Researcher: What is the target, and where does the binder sit?

Modeller: It is a lipoprotein SmpA/OmlA domain-containing protein from Kiloniella. The binder, a nanobody, is modelled against strands rich in aromatic side chains, bordered by loops carrying charged ones. All structures and changes in binding here come from computation, not measurement.

Researcher: The target sequence is: MTRFKLLTQLLTVSGFLFLPINNIAFANPINPYPEKIKEALVKYNIDESKITSQKTIRDFRNKRRIFGYDTYIWFEDCKGYLQIVQHRFGRVDQIYTIGECKFPGIESF

The starting nanobody is: EVQLVESGGGLVQPGGSLTLSCAASGFTVEYYFMAWYRQAPGKKRELVAGIPVYVGPLYMDSVKGRFTISRDNAKNSVYLQMNSLRAEDTAVYYCARLVPDPDRHKPYLHWGQGTLVTVSS

Numbering runs sequentially along each chain, without an antibody scheme. What happens with the binder's Val55 to Ile and Tyr108 to Pro?

Modeller: Predicted affinity falls sharply against the start, our reference until something beats it. Val55 in CDR2 rests against target Tyr72 and Trp74, while Tyr108 in CDR3 only grazes target Phe109. The candidate has no reliable pose. Isoleucine may crowd the rings, or proline may distort CDR3.

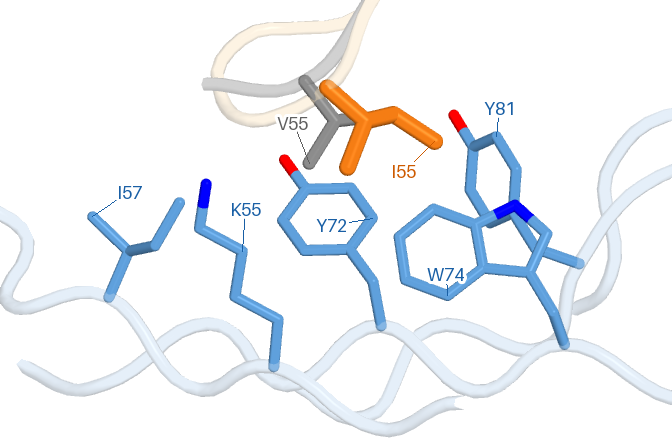
Val55 to Ile on the earlier pose, with the old side chain gray, the new one orange, and target residues including Tyr72 and Trp74 blue. Throughout, dashed lines are the polar contacts of just the one model drawn; the text counts only contacts that most of the models share.

Researcher: And Leu98 to Tyr?

Modeller: It brings a large fall in predicted affinity. Leu98 in CDR3 nestles against target Tyr96 and Phe109. The candidate cannot be placed confidently, perhaps because a rigid ring does not fit there.

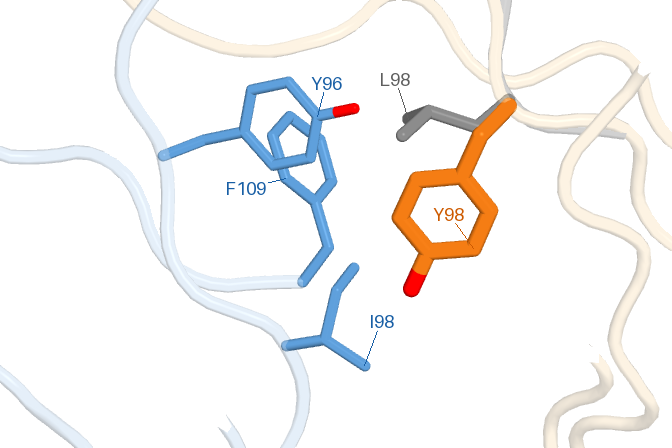
Leu98 to Tyr on the earlier pose, near target Tyr96, Ile98 and Phe109.

Researcher: What about Tyr31 to Asp with Pro52 to Tyr?

Modeller: Predicted affinity rises, making this the reference. In CDR1, Tyr31 has no steady partner, whereas Asp31 brushes the oppositely charged target Arg61. Position 52 in CDR2 moves from target Tyr81 to Tyr72. The pose shifts too: binder Tyr54 gains a backbone hydrogen bond to target Lys55, binder Val55 reaches target Tyr81, and binder Leu58 leaves target Ile98. Neither replacement can take sole credit.

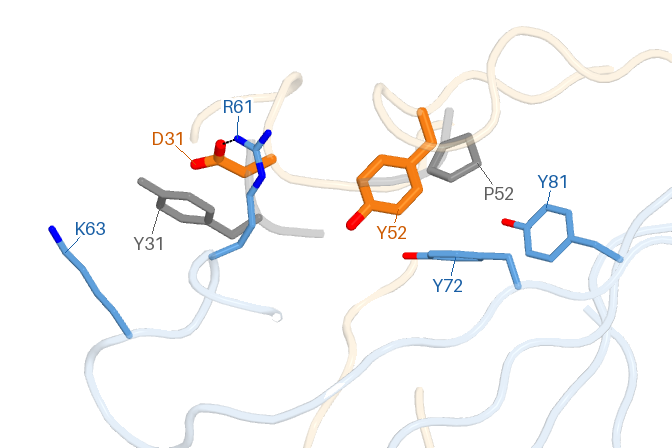
Tyr31 to Asp and Pro52 to Tyr, near target Arg61, Tyr72 and Tyr81.

Researcher: Phe33 to Tyr with Val55 to Asp?

Modeller: Predicted affinity falls steeply, and no dependable pose emerges. In the reference, Phe33 in CDR1 lies against target Tyr81 and Ile98, and Val55 against target Tyr72, Trp74 and Tyr81. Burying a charge among those rings is probably costly, though the added hydroxyl at 33 may also matter.

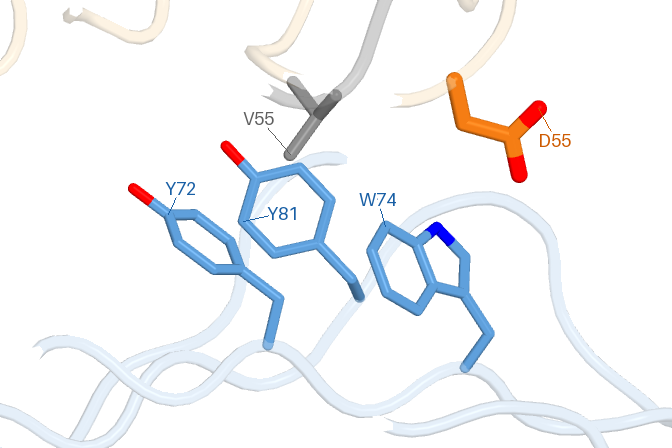
Val55 to Asp, near target Tyr72, Trp74 and Tyr81.

Researcher: How do Tyr52 to Gln and Pro102 to Met fare?

Modeller: Together they raise predicted affinity, and both enter the reference. Gln52 stays against target Tyr72 and adds hydrogen bonds to it and Tyr81. In CDR3, Pro102 only skims target Gln94, whereas the longer methionine lies across target Val85, Asp93 and Gln94. Binder Leu58 also regains target Ile98. The gain could come from polar bonding, fuller packing or both.

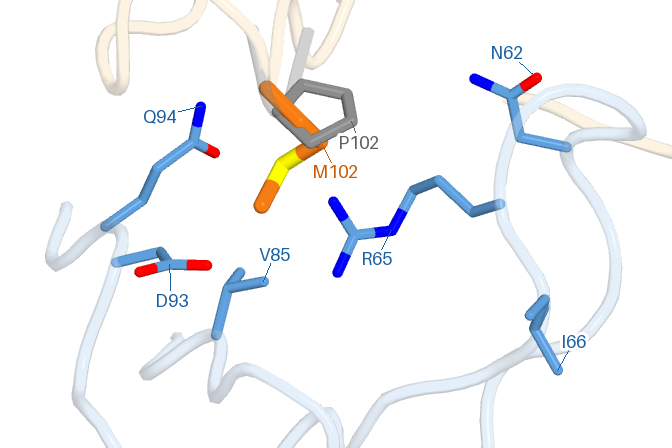
Pro102 to Met, near target Val85, Asp93 and Gln94.

Researcher: His105 to Arg with Lys106 to His?

Modeller: Predicted affinity is about level, so the reference stands. Either side chain at 105 in CDR3 touches the target only lightly here. Position 106 trades a salt bridge with target Glu107 for a hydrogen bond, which may serve comparably.

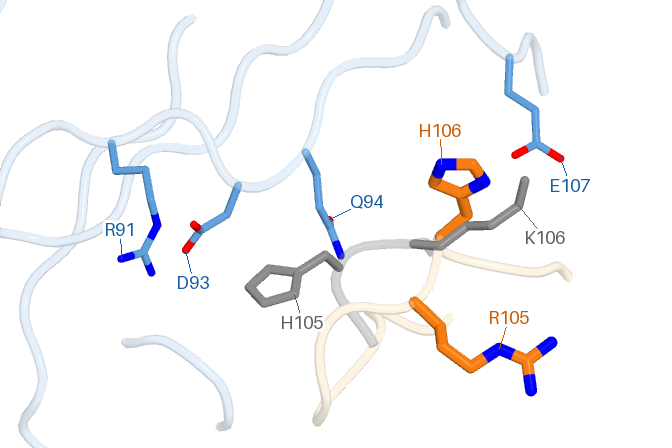
His105 to Arg and Lys106 to His, near target Asp93, Gln94 and Glu107.

Researcher: Phe33 to Pro with Gln52 to Pro?

Modeller: The fall in predicted affinity is large, and the pose is uncertain. Proline offers neither the ring that meets target Ile98 nor the amide that bonds to target Tyr72 and Tyr81. The start accommodates Pro52, which casts suspicion on position 33 without isolating it.

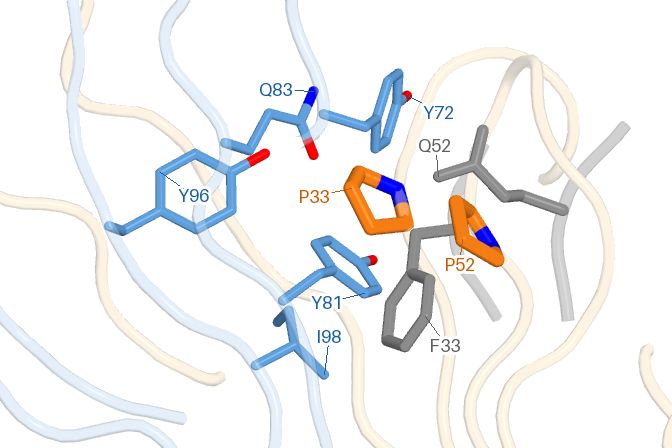
Phe33 to Pro and Gln52 to Pro, near target Tyr72, Tyr81 and Ile98.

Researcher: What about Phe33 to His with Leu58 to Ile?

Modeller: Predicted affinity falls. His33 still meets target Ile98, but its more polar ring may suit that hydrocarbon less. Ile58 in CDR2, branched nearer the backbone than leucine, keeps target Gly80 and Ile98 but loses Lys79. Either could be responsible.

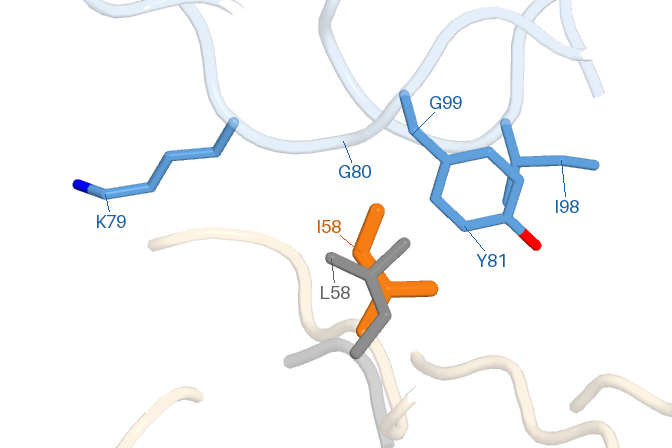
Leu58 to Ile, near target Lys79, Gly80 and Ile98.

Researcher: Tyr108 to Ala with Leu109 to Phe?

Modeller: Here predicted affinity falls a long way. Ala108 loses the light touch on target Phe109, while binder position 109 stays against it. Contacts rearrange as far away as CDR2: despite some gains, binder Tyr54 and Val55 leave target Tyr72, and Gln52 loses its bond to target Tyr81. Reshaping CDR3 may tilt the whole binder.

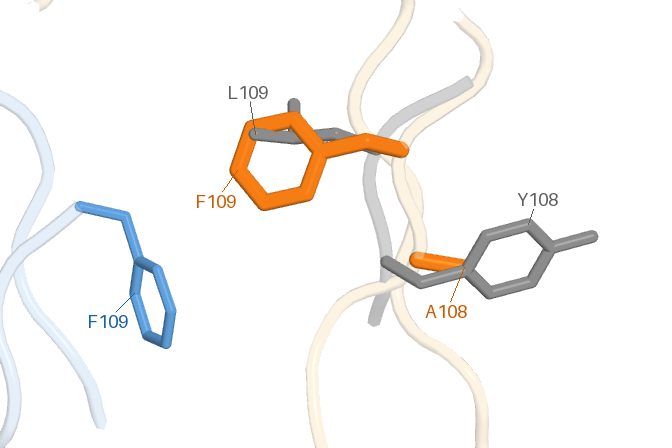
Leu109 to Phe and Tyr108 to Ala beside target Phe109, with the old binder laid onto the new pose.

Researcher: Leu98 to Met with Lys106 to Ser?

Modeller: Predicted affinity hardly moves, and neither is kept. Flexible methionine retains target Tyr96 and Phe109 and adds Ile98. Serine replaces the salt bridge to target Glu107 with a hydrogen bond and also meets target Phe109. Both seem tolerated, unless their effects cancel.

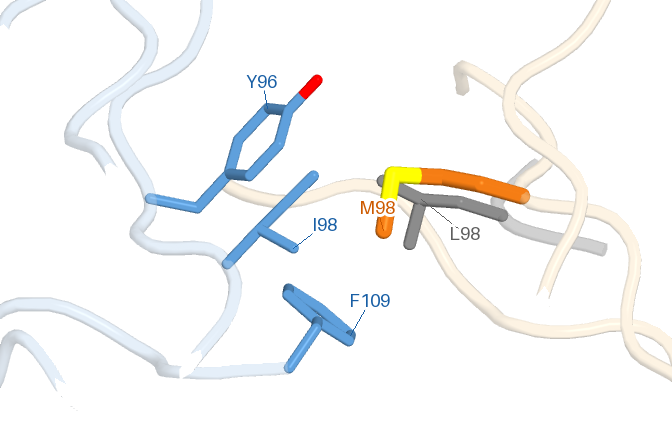
Leu98 to Met, near target Tyr96, Ile98 and Phe109.

Researcher: And Tyr54 to His with Leu109 to Ile?

Modeller: This pair lowers predicted affinity. His54 keeps the backbone bond to target Lys55 and the packing with Ile57 and Tyr72, and Ile109 still meets target Phe109. The contacts do not explain the loss.

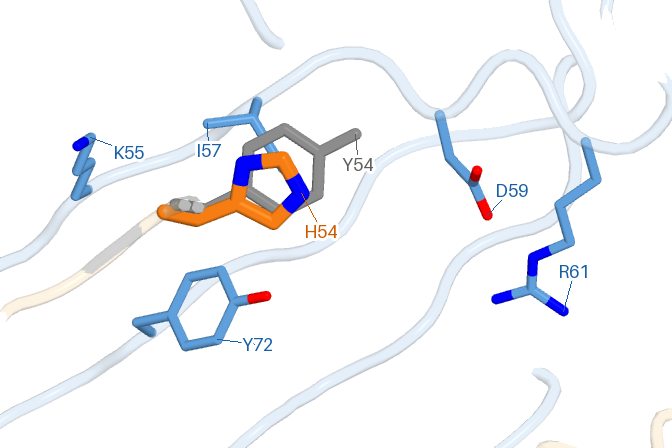
Tyr54 to His, near target Lys55, Ile57 and Tyr72.

Researcher: Tyr32 to Lys with Leu98 to Tyr?

Modeller: Predicted affinity falls heavily, with no trustworthy pose. Tyr32 in CDR1 grazes target Arg61, which could repel lysine. But tyrosine at 98, replacing the leucine against target Tyr96 and Phe109, causes a large fall alone in the starting design and may suffice here.

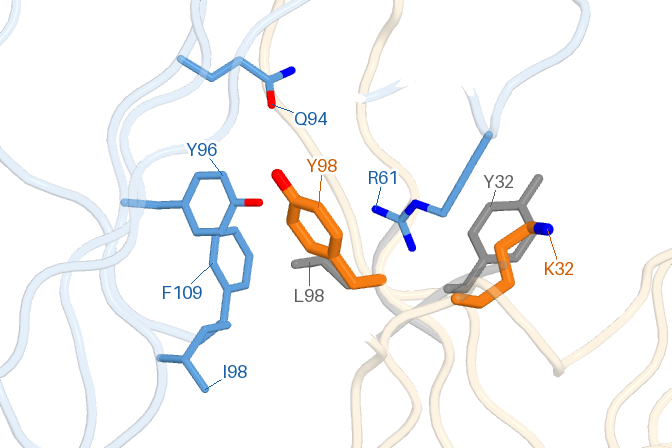
Leu98 to Tyr and Tyr32 to Lys on the earlier pose, near target Arg61, Tyr96 and Phe109.

Researcher: What does Leu58 to Tyr do?

Modeller: Predicted affinity rises, and this candidate becomes the reference. Tyrosine keeps leucine's contacts with target Lys79, Gly80 and Ile98 and extends to Gly99. Glycines leave backbone exposed, plausibly a good seat for a flat ring. The gain comes even though binder Gln52 loses its bond to target Tyr81 and binder Met60 leaves target Glu100.

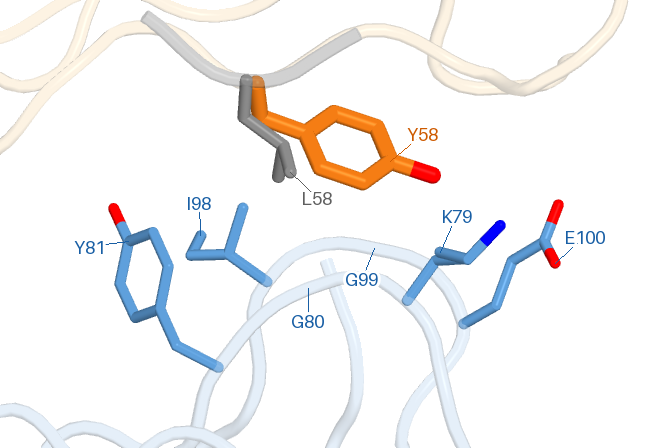
Leu58 to Tyr, near target Lys79, Gly80, Ile98 and Gly99.

Researcher: What does Leu109 to Asn do?

Modeller: A steep fall in predicted affinity follows, and the pose becomes unreliable. Leucine covers target Phe109, and a polar amide is probably a poor partner for that ring.

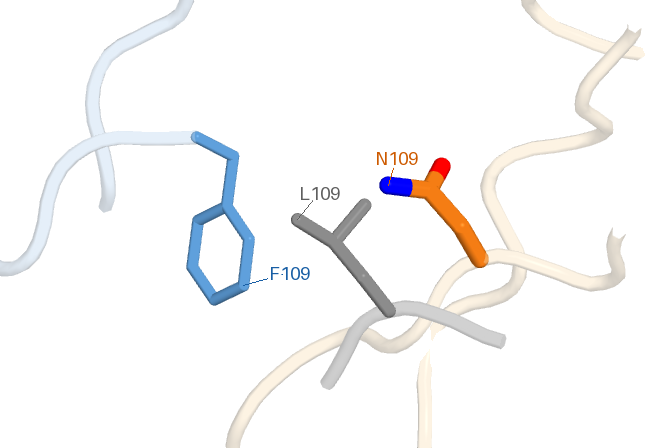
Leu109 to Asn, beside target Phe109.

Researcher: Gln52 to Ile with His105 to Ser?

Modeller: Predicted affinity falls sharply. Isoleucine cannot make glutamine's hydrogen bond to target Tyr72 and only brushes the ring, which binder Tyr54 also leaves. In this reference, His105 lies against target Asp93 and bonds to its backbone, whereas serine scarcely reaches it. Either lost bond could matter.

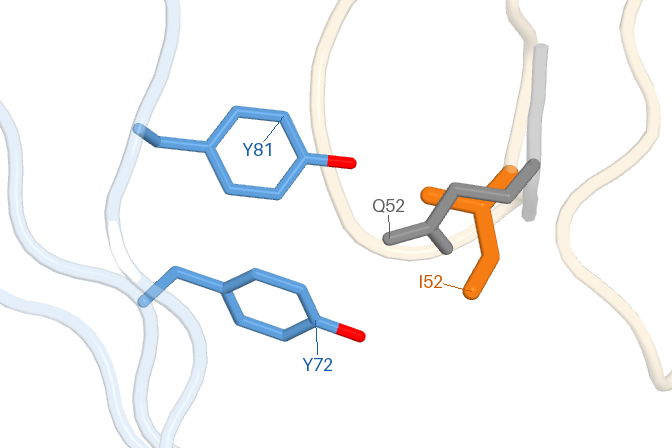
Gln52 to Ile, near target Tyr72 and Tyr81.

Researcher: And Tyr54 to Arg?

Modeller: Predicted affinity is essentially unchanged, so Tyr54 stays. Arginine preserves the backbone bond to target Lys55 and the packing with Ile57 and Tyr72. It adds a salt bridge to target Asp59, and binder Gln52 regains its bond to target Tyr81. The cost of ordering and dehydrating arginine may offset these gains.

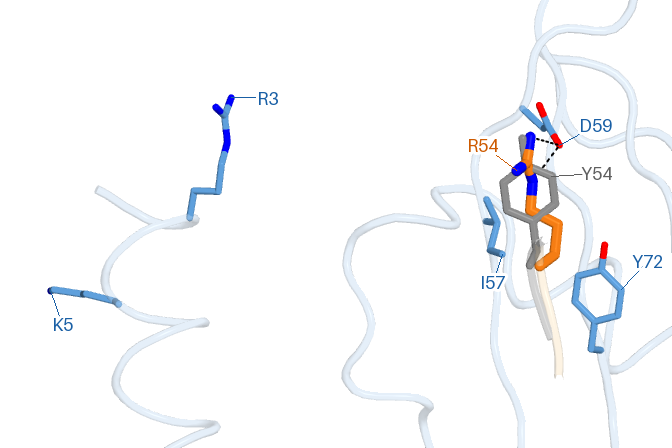
Tyr54 to Arg, near target Ile57, Asp59 and Tyr72.

Researcher: Which candidate is best overall?

Modeller: The one carrying Asp31, Gln52, Tyr58 and Met102, with predicted affinity far above the start and a confidently modelled interface. Its sequence is: EVQLVESGGGLVQPGGSLTLSCAASGFTVEDYFMAWYRQAPGKKRELVAGIQVYVGPYYMDSVKGRFTISRDNAKNSVYLQMNSLRAEDTAVYYCARLVPDMDRHKPYLHWGQGTLVTVSS

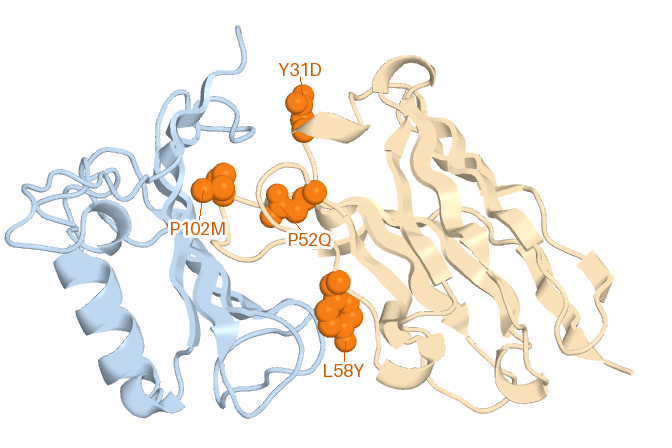
The final complex, with the target pale blue, the binder pale orange, and side chains differing from the start as orange spheres.

Researcher: What does this target want from a binder?

Modeller: The predictions favor nonpolar cover for its hydrophobic residues: binder Val55 against target Tyr72, Trp74 and Tyr81, Phe33 against target Ile98, leucine or methionine at 98 against target Tyr96, and Leu109 against target Phe109. Tyrosine at 58, over the target's glycines, is the only gain traced to a single replacement.

They also favor, though only as parts of pairs, Gln52 bonding to target Tyr72, Met102 along target Asp93 and Gln94, and Asp31, which ends in a salt bridge with target Arg61. Binder position 54 accepts tyrosine or arginine, and 106 seems to accept several polar partners for target Glu107, so a salt bridge need not improve predicted binding.

The clearest things to avoid are tyrosine at 98 and asparagine at 109. Paired replacements also caution against a charge at 55, proline at 33 or 108, and removing the hydrogen-bonding side chains at 52 and 105 together.